Design review of a minibinder against a family 43 glycosylhydrolase

The starting design was a 70-residue helical minibinder with no reliable placement on its target, a family 43 glycosylhydrolase from Bacteroidota (the sequence may cover just one domain). All structures described here, and every gain, loss or lack of change, were computed rather than measured.

Target sequence: MAQQNGTYFMFCTGPGIAVWSSKDRKNWRPEKPIFAAAPQWATKAVPGFTRNHIWAPDISFHNGVYYLFYSISAFGKNTSCIGLATNKTLDPRAKDFKWVDQGMVVQSVPGRDMWNAIDPNLIRDEAGTPWLSFGSFWDGIKLVQLRPDLQAPAQPEQWRTLARRPRNPS

Starting design: SSRDILRELLDELEKREELIVREGDDGFVGLSDIIEYVRRVSNEDEDEETRARLIKIVGKILNYFAFGDI

The first step, Y37H in the binder's second helix, was predicted to be neutral. Trading the phenol for a smaller, polar ring left the binder's position uncertain, and the starting sequence remained the working design.

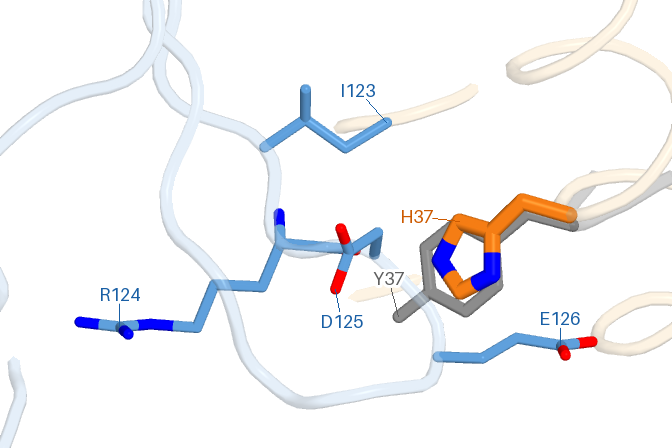
Y37H near target residues Ile123 to Glu126, with the old side chain gray, the new one orange and the target blue. These views use one predicted model apiece and draw its polar contacts as dashes; the text counts only contacts that most of the models share.

Y37V was also predicted to make little difference. A short, branched hydrophobe settled the binder no better than either ring had, and it was not kept.

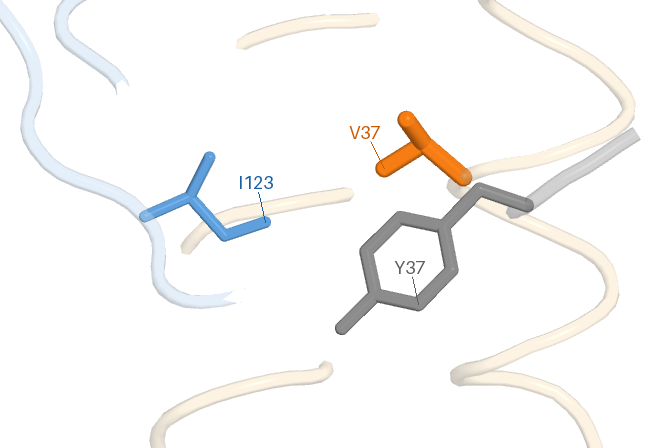
Y37V near target Ile123, with the old binder laid onto the new pose.

The combination of L31F in the second helix with E49M and K60Y in the third was predicted to be deleterious. It exchanged two charges and a leucine for larger or more hydrophobic groups, but without a dependable pose no contact could explain the loss. All three were dropped.

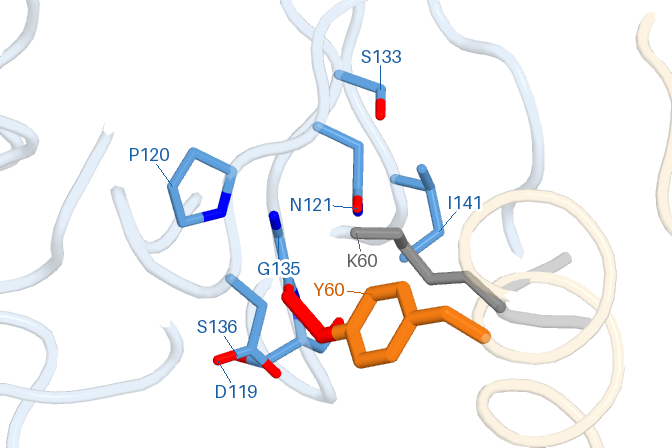
K60Y near target Asp119, Asn121, Ser133 and Ile141.

Y64N, in the third helix, had a neutral predicted effect and was set aside. With the binder still unsettled, replacing the ring with a small amide revealed little about this position.

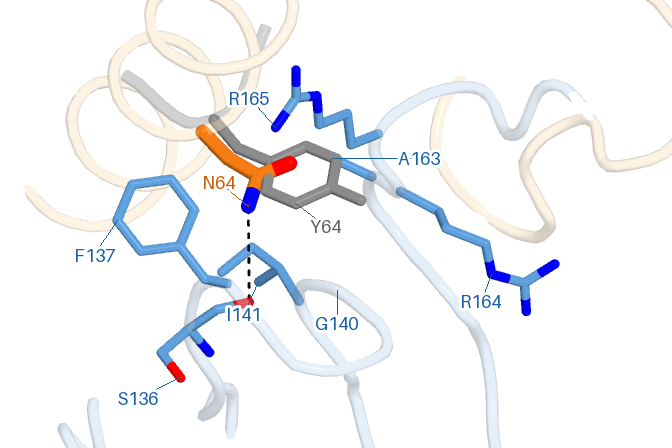
Y64N near target Phe137, Gly140, Ala163 and Arg164.

Together, I34A and Y37F were predicted to strengthen binding greatly. The binder now took up a well-defined position, with its Ala34 against target Leu162 and its Phe37 on a hydrophobic patch formed by the strand residues Ile123, Trp131 and Leu143. Losing the hydroxyl probably made the ring easier to bury, while the smaller alanine may have let the second helix approach more closely. Neither edit was tested alone, so the credit was shared, and both entered the working design.

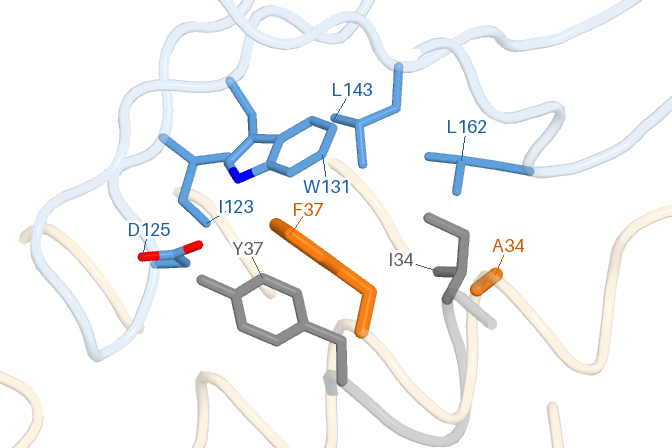
I34A and Y37F with target Ile123, Trp131, Leu143 and Leu162, the old binder laid onto the new pose.

The next step combined I61Y, Y64T and F67M and was predicted to be strongly deleterious. Binder Ile61 had rested on target Leu162 and Ala163, and binder Phe67 on Phe137. Between them, Tyr64 had lain against target Phe137, Gly140, Ala163 and Arg164 while hydrogen bonding to the backbone of Arg165. After the edits the pose was no longer reliable. Crowding at 61 and loss of the ring at 64 were plausible but inseparable causes, and the set was discarded.

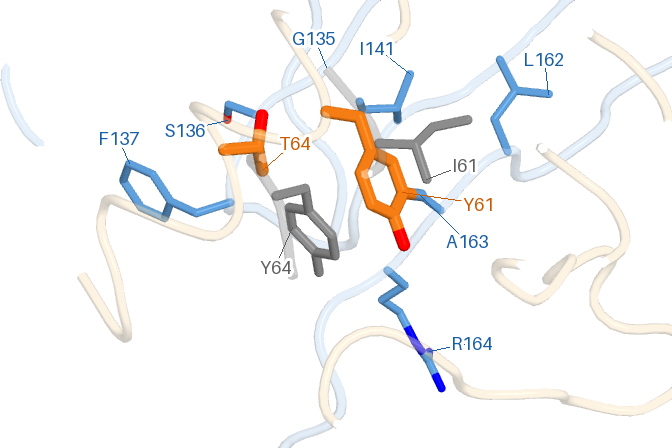
I61Y and Y64T near target Phe137, Ile141, Leu162, Ala163 and Arg164.

Pairing F37V with Y64W was predicted to weaken binding sharply, and the binder again lost its defined position. Valine probably could not cover the patch that its Phe37 had occupied. Tryptophan kept an aromatic ring at 64 but changed its shape and lacked the hydroxyl that likely reached target Arg165. Either could have been responsible, and neither was kept.

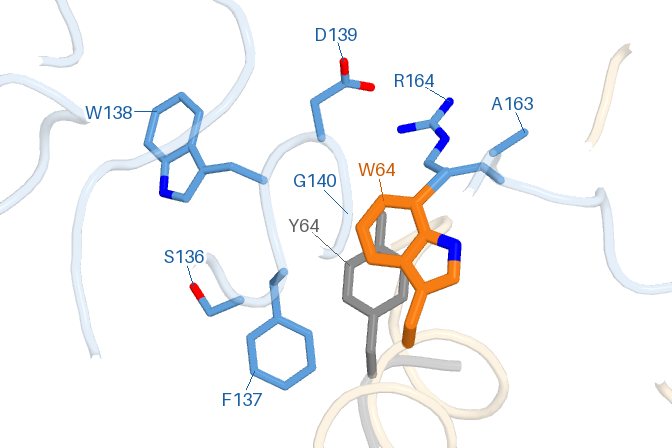
Y64W near target residues Ser136 to Gly140, Ala163 and Arg164.

F65E, in the third helix, was predicted to be beneficial and joined the working design. The phenylalanine had packed against target Ala163 and Arg165, whereas the glutamate only grazed Phe137. In the loop before the second helix, binder Phe28 gained contact with target Arg164 as binder Val29 left Pro166. The glutamate formed no salt bridge, so removing a bulky ring may have mattered more than adding a charge, perhaps by letting that loop resettle.

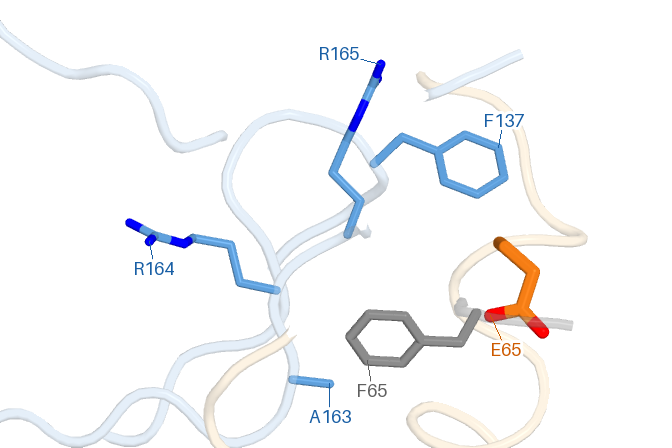
F65E near target Phe137, Ala163, Arg164 and Arg165.

Predicted binding was essentially unchanged by K60S, which was not adopted. The lysine had only brushed target Asp119 and Phe134, and the serine only brushed Ile141, while binder Leu54 lost its contact with Ile123. At this stage the long, charged side chain apparently contributed little.

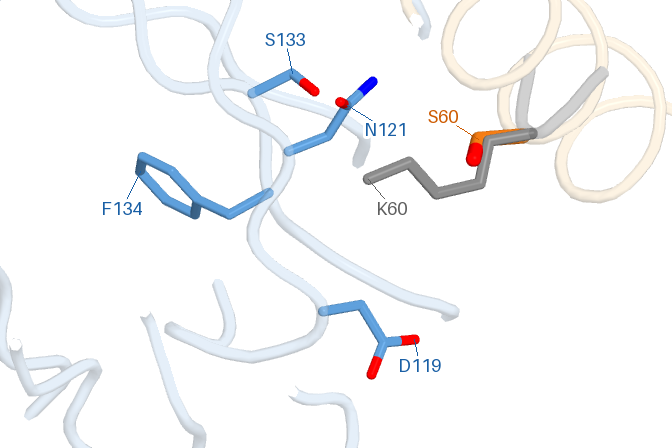
K60S near target Asp119, Asn121, Ser133 and Phe134.

E65L was predicted to be neutral, so the working design kept its glutamate. The leucine made no lasting contact with the target. Elsewhere, binder Val29 and Leu31 picked up target Pro166 and Ala163, and binder Asp69 formed a salt bridge with Arg167, while binder Phe28 left Ala163 and Arg164. These shifts may have cancelled out, and the result suggested that position 65 did not need a negative charge.

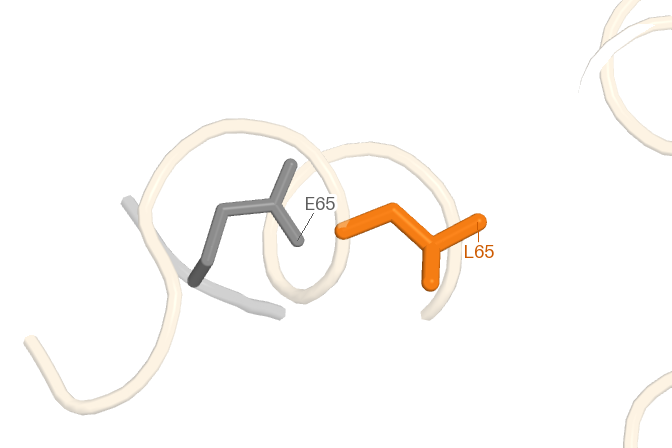
E65L, with the old binder laid onto the new pose and no target residue close enough to be drawn.

When I57L, E65L and F67G were made together, they were predicted to strengthen binding, and all three were carried forward. In the third helix, Ile57 had touched target Ile123 and Ser133; Leu57 instead spanned Ile123 and Leu162, the hydrophobic residues also engaged by the second helix. Neither Leu65 nor Gly67 held a steady contact, and by then Phe67 had not either. Binder Leu31 and Arg53 gained packing on target Ala163 and Leu122, respectively, while binder Phe28 left Ala163 and Ile61 left Leu162. A better fit at 57 was an attractive explanation, since E65L alone had been neutral, but the effect of the glycine could not be separated from it.

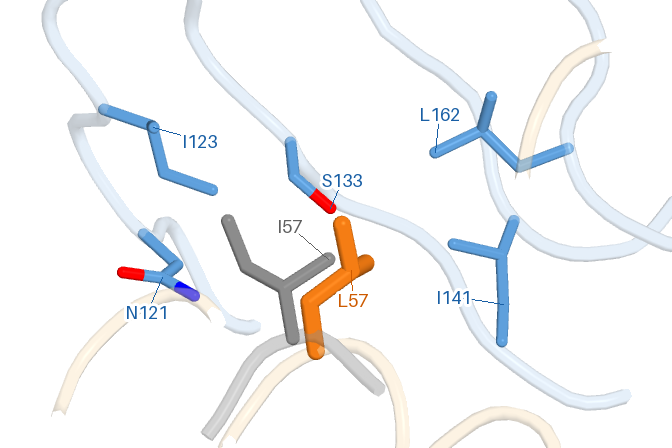
I57L among target Asn121, Ile123, Ser133, Ile141 and Leu162.

At the binder's C-terminus, I70F was predicted to have no appreciable effect. Both side chains lay on target Ser136 and Ile141, so the ring found no new partner. An added hydrogen bond from the backbone of binder Tyr64 to target Arg165 brought no evident advantage, and the isoleucine stayed.

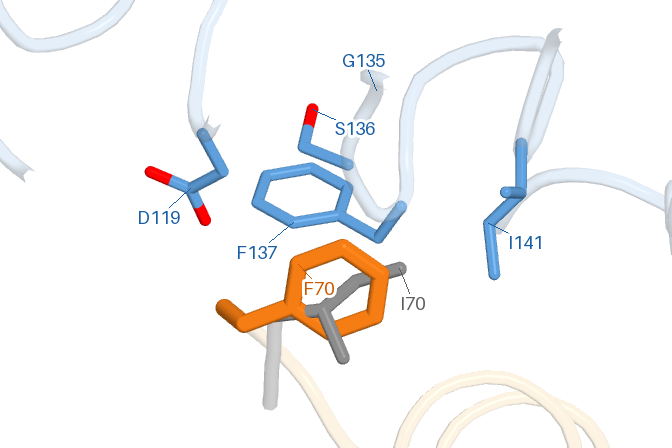
I70F near target Gly135, Ser136, Phe137 and Ile141.

A step combining K15R, V41I and I70F was likewise predicted to be neutral and was not retained. Position 15, in the first helix, stayed off the interface. Binder Ile41 touched target Asp125 as the valine had, and binder Phe70 kept Ser136 but lost Ile141. The extra bulk reached nothing new.

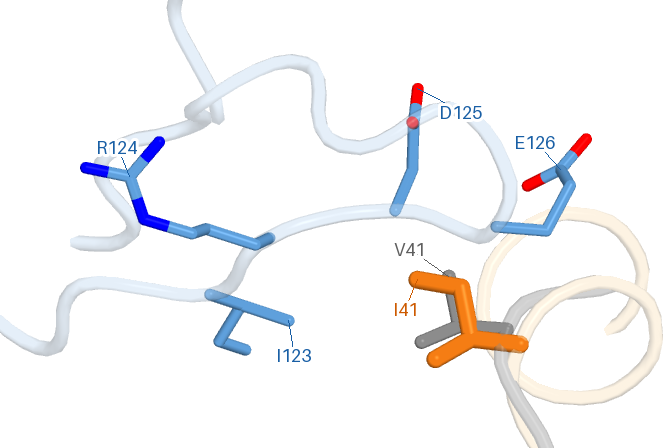
V41I beside target Ile123, Arg124, Asp125 and Glu126.

A34V was predicted to weaken binding and was dropped. The valine still met target Leu162, and binder Ile61 regained that residue too. However, binder Val29 lost its backbone-to-backbone hydrogen bond with target Arg164, and binder Leu31 came off Ala163. Two extra methyl groups probably held the helix and its preceding loop away from the target, consistent with the unsettled designs that had carried isoleucine here.

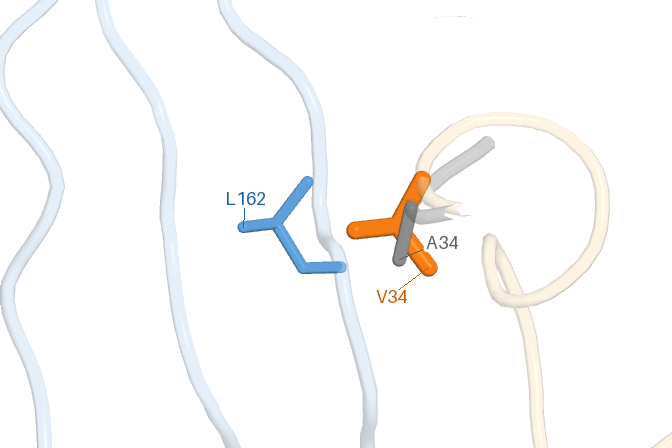
A34V next to target Leu162.

The prediction for G30S, D33I and V41I together was strongly deleterious, despite several new contacts. Binder Gly30 and Asp33 had only skimmed the target strand around Thr161. Ser30 now packed on target Leu162 and made a backbone hydrogen bond with it, and Ile33 lay on Arg160 and Leu162, while Ile41 lost Asp125. The backbone bond to target Arg164 passed from binder Val29 to Phe28, which traded Arg165 for Thr161. Binder Leu31 left Ala163, and binder Glu36 came close to the like-charged target Glu126. The loop seemed to have slipped along the target into a poorer register. V41I had been tolerated in another combination, which cast suspicion on the other two edits, but none was kept.

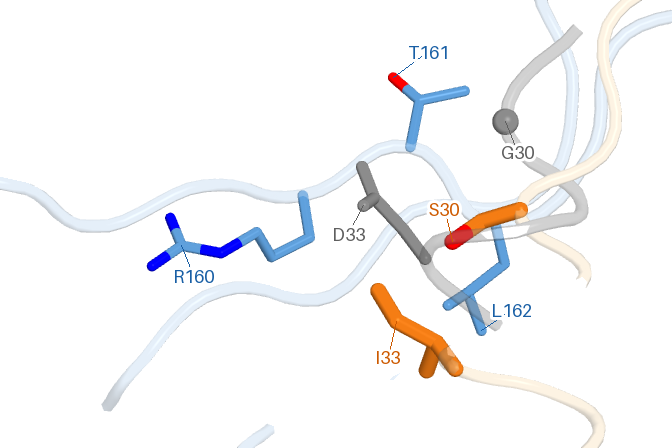
G30S and D33I along target Arg160, Thr161 and Leu162.

L31I, L54Y and I70T were jointly predicted to be deleterious and were left out. Binder Ile31 preserved the contact with target Ala163, and binder Tyr54 stayed on Ile123 while adding a hydrogen bond to the backbone of Arg124. The smaller, polar Thr70, however, gave up target Ser136 and Ile141. Binder Arg40 also lost its salt bridge with Asp125, and binder Arg53 its packing on Leu122. These losses probably outweighed the new bond, though no single edit could be blamed.

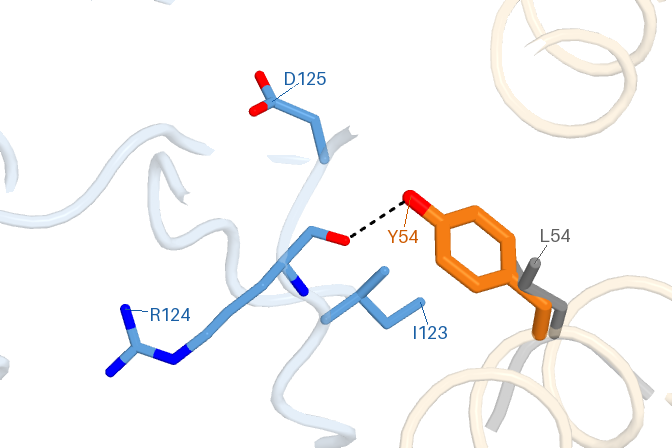
L54Y beside target Ile123, Arg124 and Asp125.

The best design overall was therefore the one reached with I57L, E65L and F67G. It differed from the start by I34A, Y37F, I57L, F65L and F67G, had a well-defined modelled interface, and was predicted to bind far more strongly.

Final design: SSRDILRELLDELEKREELIVREGDDGFVGLSDAIEFVRRVSNEDEDEETRARLIKLVGKILNYLAGGDI

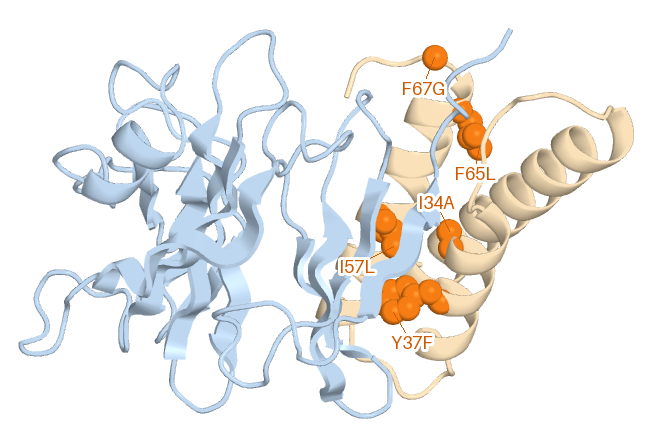
The final complex, with the target pale blue, the binder pale orange and the side chains that differ from the start as orange spheres.

On this target, the predictions favored hydrophobic coverage of Ile123, Trp131, Leu143, Leu162 and Ala163. The binder supplied it with phenylalanine at 37, a small alanine at 34, and aliphatic side chains at 31, 54, 57 and 61. At the adjoining target loops, binder Tyr64 combined ring packing around Phe137 with a hydrogen bond to the Arg165 backbone, and binder Phe28 and Val29 lay along Arg164. Position 70 accepted isoleucine or phenylalanine near target Ser136 and Ile141.

Positive side chains complemented the target's nearby acids. Binder Arg40 paired with Asp125 and Glu126, while binder Arg53 paired with Asp58 and hydrogen bonded to Ile59, Asn121 and Leu122. Binder Lys60 reached Asp119, although serine had served equally well in an earlier design.

The predictions argued most directly against extra bulk at binder position 34 and phenylalanine at 65. On the weaker evidence of combined edits, they also disfavored replacing Phe37 or Tyr64, enlarging Ile61, putting a small polar residue at 70, and altering positions 30 and 33. Added contacts tended not to pay when they displaced the backbone bond between binder Val29 and target Arg164 or broke an existing salt bridge.